# Mutating a minibinder against a Mycoplasmopsis synoviae protein

The target was the ATP-binding cassette domain-containing protein from Mycoplasmopsis synoviae.

Target sequence: MDNLNVYSFLKEIPYGSLLPNEEFKSLSVKNLTLGFGHMQVFKDFNLKVLPNQKVLIQSESGCGKSTLAKIIVNLNNDDYLGEIFYNKNKYNSDTVTVNKISFLSEESILFHDYKVQDIFEFSKLENLEKEKLLEIFQIDFWNENQEFKDLSLRQKQRLLVLKSYIENKDIKIYDESFANIDAKTRNKIIKSLLKSDKTMIIISHHMPKNLVSLFDQVINL

Starting minibinder: GLTYEEKLEEIDKVRKEYSPELKKLKKIIKDAKKAGDEEKKERAQQEYKTLEFHLMKVVVKILS

Co-folded model of the target and the binder:
């Protein structure tokens, strides 16, 4: 794909319709059905997420769990049956979720090109609160001028989880966002997330049993 | 179809296409915050996030 084709594609994509500026009451996935060729990934799958709930989705299948996350944020390119609702508002192909949902995935790492300090530019946090979060997330590489691209994968994951956490969004979706973090640091971060008043969907291959018990809903795919 | 390396190259090109506008919006946000112009700050933040959403959508398509 040449630069002209990519540029033309960008100019022709409509910005879409943001989710309405309402108080969050629920996110609903209704009768989701999706297959790839002969494989049926979902059949009549249902999920309802309420404010402050912590939802764990576990799956041995890599394809199914990442696809669900992308469907919920309306980034999926594959056709599916079923409906997604933010409150009473049904999704359509033009729905843009970024004002209400924070999504962290493996792809998120690929398009961040900024300095480490810019993580906080979308927040109203005071310095004391910033320091507490940097400690909890074990961000000992904090440097106002350090570029995100120069960080290790482990450092990038911790920083991106922190970025998603501090964003003022109704729902946080963490899709395999802890796989490259050491077990001790990961458990500390996850415990801190689960104690918050944030609404979260965590999608993970394996979650330690002592952490599983802290979730309000546990769904095995 | 494209190889994985070719997909990464396309993603880098797309990121570079979006980068000037994303940087412009970040400056507008910082300036509006310093000036106390809450309305301008919120509009620019929304535009930034919408543009980032479109970038993510393109990246997901390239990788699919």
């Amino acid at each position: 794909m040449d630069n002209l084709n990519v540029y033309s594609f960008l100019k022709e994509i409509p910005y879409g319709s943001l989710l309405p500026n309402e108080e969050f009451k629920s996110l609903s996935v209704k009768n989701l059905t999706l297959g790839f060729g002969h494989m049926q990934v979902f059949k009549d799958f249902n999920l309802k997420v309420l404010p402050n709930q912590k939802v764990l989705i576990q799956s041995e299948s890599g394809c199914g769990k990442s696809t669900l996350a992308k469907i919920i944020v309306n980034l999926n390119n594959d056709d599916y049956l079923g409906e997604i609702f933010y409150n009473k508002n049904k999704y359509n192909s033009d729905t843009v979720t970024v004002n209400k949902i924070s999504f962290l995935s493996e792809e998120s790492i690929l398009f961040h090109d900024y300095k480490v300090q810019d993580i906080f530019e979308f927040s109203k946090l005071e310095n004391l609160e910033k320091e507490k979060l940097l400690e909890i997330f074990q961000i000992d590489f904090w440097n106002e001028n350090q570029e995100f691209k120069d960080l290790s994968l482990r450092q990038k994951q911790r920083l991106l989880v922190l970025k998603s956490y501090i964003e003022n969004k109704d729902i946080k979706i963490y899709d395999e966002s802890f796989a490259n973090i050491d077990a001790k640091t990961r458990n500390k971060i996850i415990k801190s997330l689960l104690k918050s008043d944030k609404t979260m969907i965590i999608i993970s291959h394996h979650m330690p049993k002592n952490l599983v018990s802290l979730f309000d809903q546990v769904i095995n795919l | 179809g494209l190889t994985y390396e070719e997909k990464l190259e396309e993603i880098d090109k797309v990121r570079k296409e979006y980068s000037p506008e994303l940087k412009k919006l970040k400056k507008i946000i910082k300036d509006a915050k310093k000036a106390g112009d809450e309305e301008k700050k919120e509009r620019a933040q929304q535009e930034y996030k919408t543009l980032e959403f479109h970038l993510m959508k393109v990246v997901v398509k390239i990788l699919s």

All structures and binding outcomes here are model predictions, and experiments might tell a different story.

## Round 1: L8T+Q45M

Binder Leu8 in helix 1 became threonine, and Gln45 in helix 2 became methionine. Their contacts were unknown because the starting design could not be placed reliably on the target. Predicted binding stayed about the same. The variant's placement was also uncertain, and the start remained the incumbent.

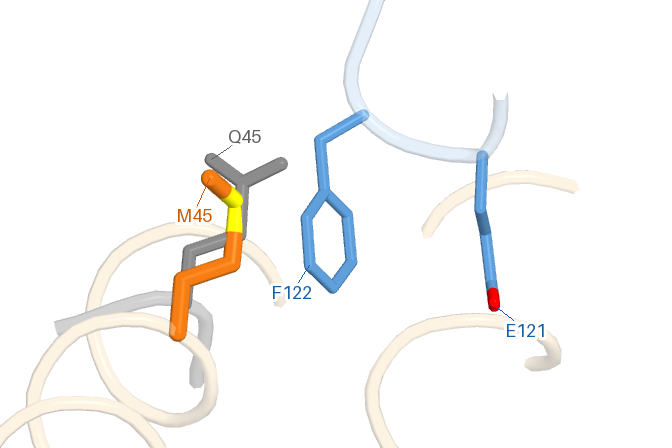
Q45M near target Glu121 and Phe122, with the old side chain in gray, the new one in orange and target residues in blue. These views use one predicted model apiece and draw its polar contacts as dashes; only those that persist from model to model count as bonds in the text.

## Round 2: E10M+V14N

In binder helix 1, methionine replaced Glu10 and asparagine replaced Val14, neither of which had known partners. The pair made no real difference in silico. There was still no dependable binding mode, and both mutations were dropped.

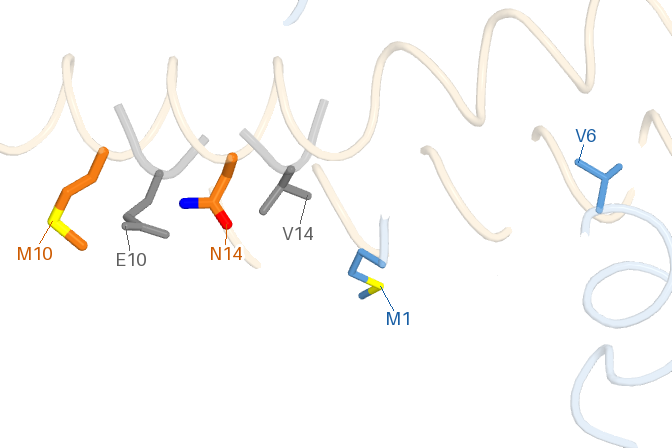
E10M+V14N with target Met1 and Val6.

## Round 3: K26H

Binder Lys26, another helix 1 residue with undefined contacts, became histidine. Predicted binding was essentially unchanged. The complex remained too uncertain to interpret, and lysine stayed.

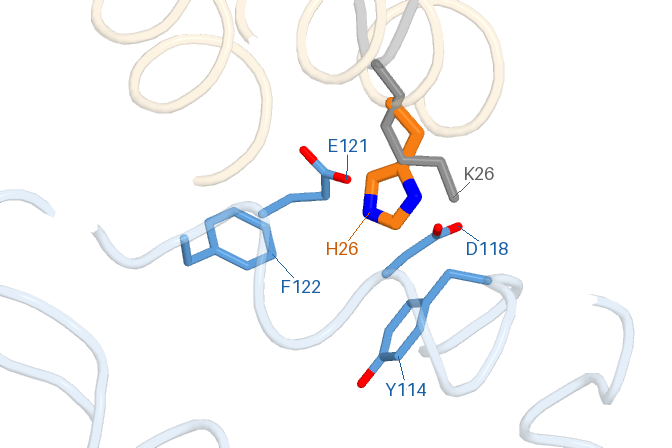
K26H with target Tyr114, Asp118, Glu121 and Phe122.

## Round 4: H54F

Phenylalanine replaced His54 in binder helix 2, where no contacts could yet be assigned. This variant was predicted to bind better and became the incumbent. The binder now took a defined position, with Phe54 against target Val96. A more hydrophobic ring probably suited that nonpolar neighbor better than histidine's polar one.

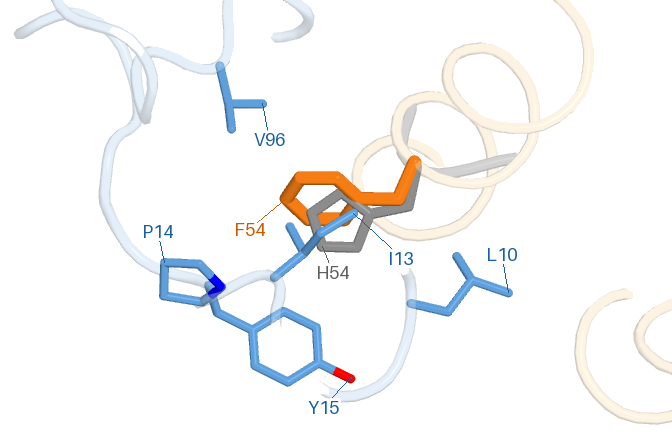
H54F with target Leu10, Ile13, Pro14, Tyr15 and Val96.

## Round 5: E52Y+F54M

In binder helix 2, Glu52, which grazed target His112, became tyrosine, while Phe54, which rested on target Val96, became methionine. Predicted binding was far weaker, and the pair was rejected. The binder no longer had a reliable placement. Losing the ring at 54 or trading charge for bulk at 52 could each have been responsible.

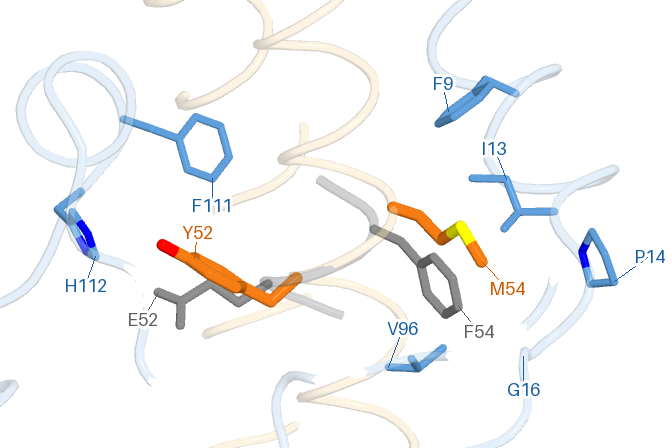
E52Y+F54M with target residues including Phe9, Ile13, Val96, Phe111 and His112.

## Round 6: R15L+E38Y

Binder Arg15 in helix 1 became leucine, and Glu38 in helix 2 became tyrosine. The arginine had hydrogen-bonded to the backbone of target Leu110 and leaned on Phe111; the glutamate had only brushed target Lys124.

The variant performed about as well as the incumbent in silico and was not kept. Leu15 still met target Phe111, while Tyr38 found no lasting partner. Binder Phe54 gained target Tyr15 as binder Tyr18 lost target Tyr7, so gains and losses may have balanced.

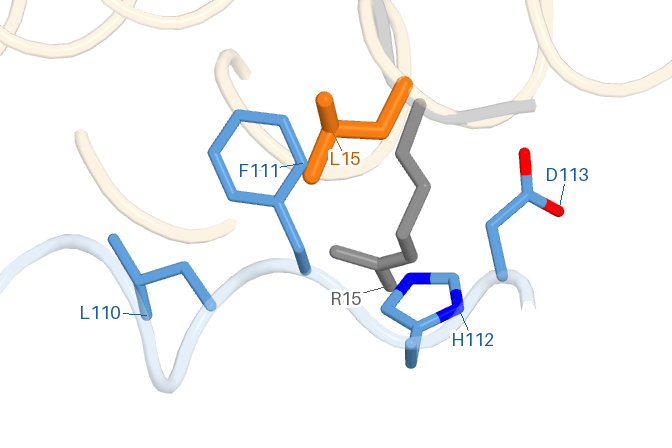
R15L with target Leu110, Phe111, His112 and Asp113.

## Round 7: F53M

Methionine replaced Phe53 in binder helix 2, whose ring had nestled among target Leu75, Val96 and Val98. The modelled interface deteriorated sharply, so phenylalanine stayed. This mutation alone cost the binder its defined position, suggesting that the hydrophobic patch needed a broad, rigid ring that a flexible chain could not imitate.

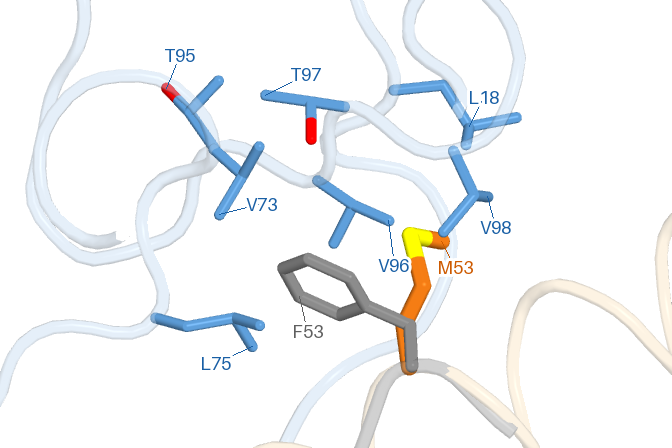
F53M laid onto the earlier design's pose, with target residues including Val73, Leu75, Val96 and Val98.

## Round 8: K26M

Lys26 in binder helix 1, which formed a salt bridge with target Asp118 and lay against Glu121, became methionine. The variant outperformed the incumbent in silico and replaced it.

Met26 packed against target Asp118, Glu121 and Phe122. Binder Lys30 took over the bridge to Asp118 and also touched Glu121, while binder Arg15 exchanged its hydrogen bond to target Leu110 for a salt bridge with Asp113. Methionine likely added nonpolar contact while a neighbor preserved the charge pairing.

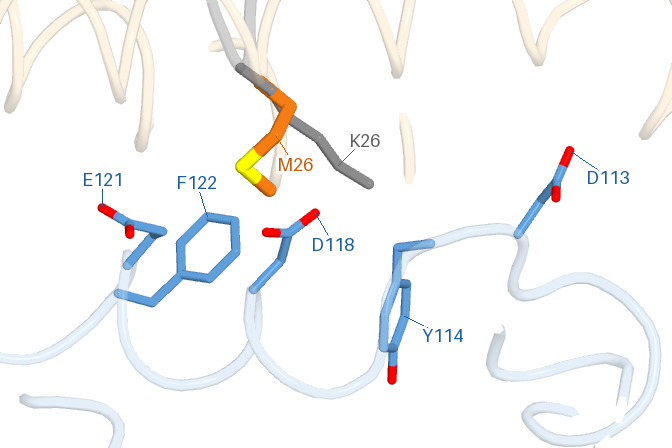
K26M with target Asp113, Tyr114, Asp118, Glu121 and Phe122.

## Round 9: T50V+F53Y

In binder helix 2, Thr50 became valine and Phe53 became tyrosine. The threonine had touched target Tyr15, and the phenylalanine target Leu75, Val96 and Val98. Predicted binding was stronger, and both mutations were carried forward.

Tyr53 kept the ring's contacts and added hydrogen bonds to the backbone of target Val73 and Asn74. Binder Val50 met target Ile13, and binder Val58 reached target Leu4. The new hydroxyl offered an attractive explanation, but its effect was not separated from that of T50V.

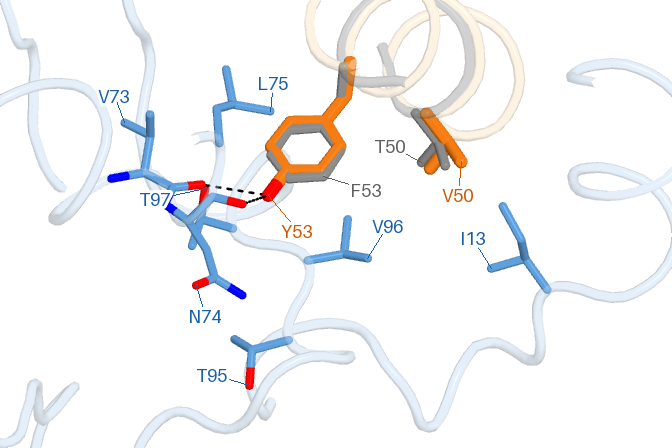
T50V+F53Y with target residues including Ile13, Val73, Asn74, Leu75 and Val96.

## Round 10: F54Y+M56A

Tyrosine replaced Phe54 and alanine replaced Met56, both in binder helix 2. The ring had contacted target Phe9, Ile13 and Val96, and the methionine target Leu75, Glu107, Ser108 and Phe111. Predicted binding held level, and the incumbent stayed.

Tyr54 lay against target Leu10 and Ile13 and hydrogen-bonded to the Gly16 backbone, while Ala56 retained only target Phe111. Binder Tyr53 also bonded to the backbone of target Thr95. New hydrogen bonds may have offset lost packing.

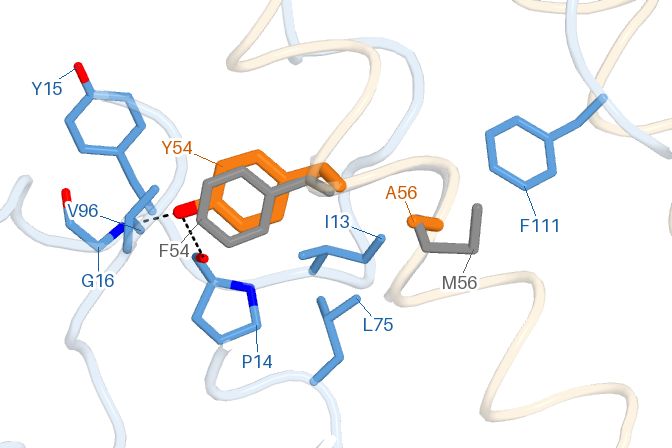
F54Y+M56A with target residues including Ile13, Gly16, Leu75, Val96 and Phe111.

## Round 11: E10D

Glu10 in binder helix 1, in marginal contact with target Met1, was shortened to aspartate. The modelled interface neither improved nor deteriorated, and the mutation was set aside. Asp10 had no consistent target contact, suggesting that this position contributed little.

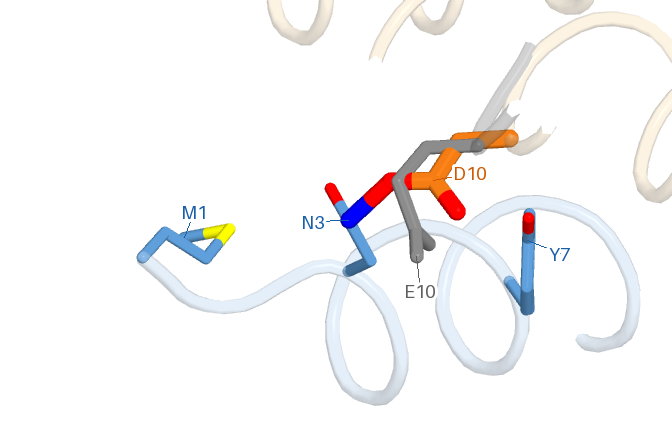
E10D with target Met1, Asn3 and Tyr7.

## Round 12: Y18M+R43M

Binder Tyr18 in helix 1 and Arg43 in helix 2 both became methionine. The tyrosine had packed against target Val6 and hydrogen-bonded to its backbone; the arginine had no regular partner. The variant was predicted to bind about equally well and was not adopted. Met18 only skimmed target Tyr7 and Leu10, and Met43 stayed unengaged, so the Val6 contacts appeared dispensable.

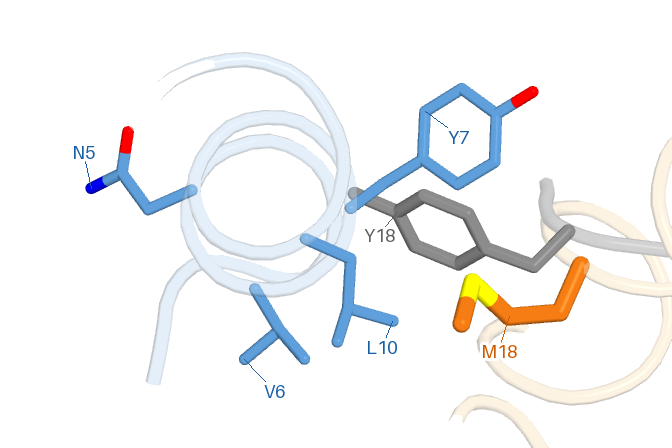
Y18M with target Asn5, Val6, Tyr7 and Leu10.

## Round 13: L51V

Leu51 in binder helix 2, which sat against target Leu10, was trimmed to valine. Little changed in predicted binding, and leucine stayed. Val51 scarcely reached Leu10, and binder Val58 lost target Leu4, as it had in rounds 10 to 12. Packing on this N-terminal stretch of the target seemed to count for little.

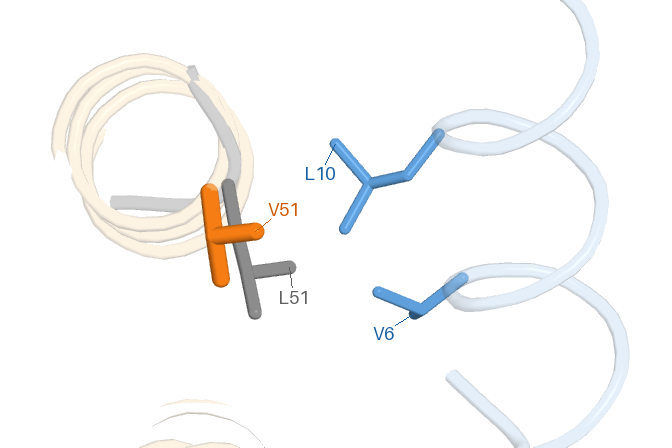
L51V with target Val6 and Leu10.

## Round 14: I29M+L63K

Ile29 in binder helix 1, which touched target Phe122, became methionine. Leu63 in binder helix 2, which touched target Glu107, became lysine. The variant roughly matched the incumbent in silico and was dropped.

Met29 contacted target Glu121 and Phe122, and Lys63 formed salt bridges with target Glu106 and Glu107. Helix 1 gained further packing, but binder Glu52 lost its bridge to target Lys163. That loss may have cancelled the gains, and salt bridges exposed to water often add little.

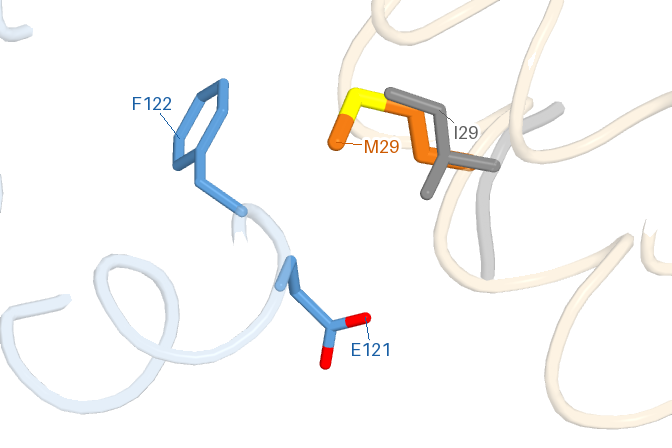
I29M with target Glu121 and Phe122.

## Round 15: M26R

Arginine replaced Met26 in binder helix 1, which had lain across target Asp118, Glu121 and Phe122. The variant was predicted to bind far worse, so methionine was retained.

Arg26 bridged to target Asp113 and Asp118 and touched Tyr114, but left Glu121 and Phe122. Binder Lys33 and Lys49 lost their bridges to target Glu121 and Glu167, respectively. Like the earlier lysine, arginine missed Phe122, and it may also have unsettled the surrounding charge pairs.

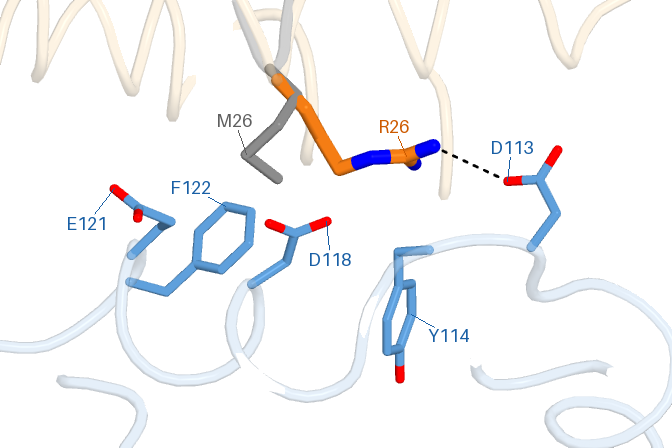
M26R with target Asp113, Tyr114, Asp118, Glu121 and Phe122.

## Round 16: V14A+M56E

Val14 in binder helix 1, which had no persistent target contact, became alanine. Met56 in binder helix 2, which touched target Leu75, Glu107, Ser108 and Phe111, became glutamate. The modelled interface improved, making this the incumbent.

Ala14 remained unengaged. Glu56 packed against target Leu75, Phe103 and Phe111, and binder Glu52 settled against target His112. These contacts did not readily explain why a charge suited such nonpolar neighbors, and neither mutation was tested alone.

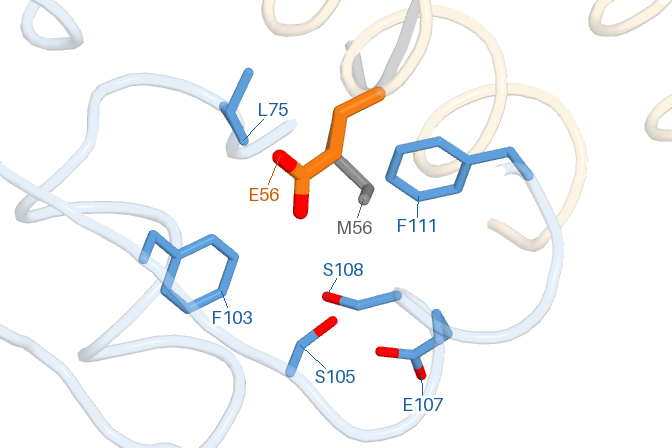
M56E with target Leu75, Phe103, Ser105, Glu107, Ser108 and Phe111.

## Round 17: L55I+K61Q

In binder helix 2, Leu55, which rested on target Phe111, became isoleucine, and Lys61, which just reached target Asn77, became glutamine. The pair underperformed in silico and was discarded.

Ile55 still met target Phe111, and Gln61 grazed target Met1 and Asn77. Binder Arg15 and Glu52 lost their packing against target Asp113 and His112, respectively. Isoleucine's branching near the backbone may have disturbed the fit along that loop, though the lost charge at 61 could also have mattered.

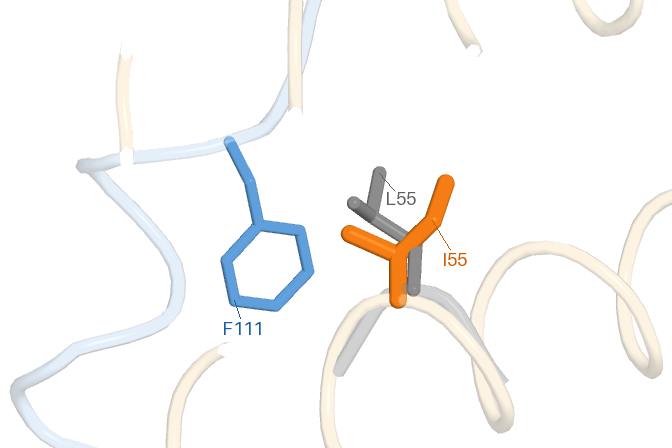
L55I with target Phe111.

## The final design: V14A+K26M+T50V+F53Y+H54F+M56E

The best design overall came from round 16. It was predicted to bind far better than the start, with a confidently modelled interface.

Final sequence: GLTYEEKLEEIDKARKEYSPELKKLMKIIKDAKKAGDEEKKERAQQEYKVLEYFLEKVVVKILS

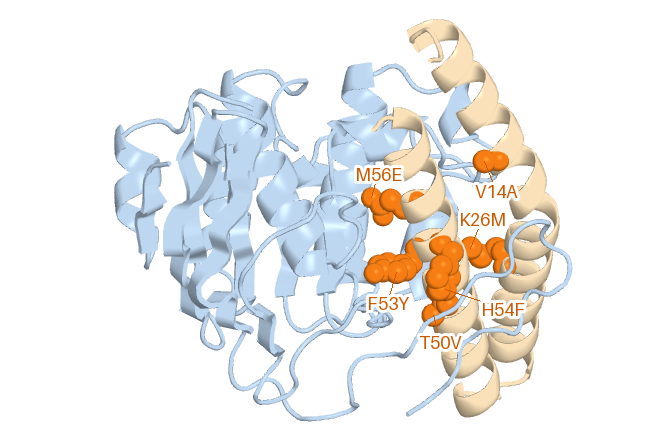
The whole final complex, with the target in pale blue, the binder in pale orange and side chains that differ from the start as orange spheres.

## What this target wants from a binder

The predictions favored aromatic rings at binder positions 53 and 54. Tyr53 covered target Leu75, Val96 and Val98 while hydrogen-bonding to the nearby backbone. Phenylalanine at 54 first gave the binder a defined placement, although its target partners shifted, ending at Pro14 and Tyr15. At binder position 26, the preference was for methionine, a flexible, nonpolar chain that reached target Phe122.

Around these positions, binder Arg15, Leu55, Glu56 and Val59 gathered on target Phe111. Salt bridges included those from binder Arg15, Lys30, Lys33 and Glu52 to target Asp113, Asp118, Glu121 and Lys163, respectively. Binder Ala14, Val50, Glu56 and the Tyr53 hydroxyl arrived in paired mutations, so their individual value remained uncertain.

Changes facing the target's first few residues did little, and extra salt bridges did not guarantee stronger predicted binding. The predictions argued most clearly against methionine at binder position 53 and arginine at 26, and also against the combinations E52Y+F54M and, less severely, L55I+K61Q.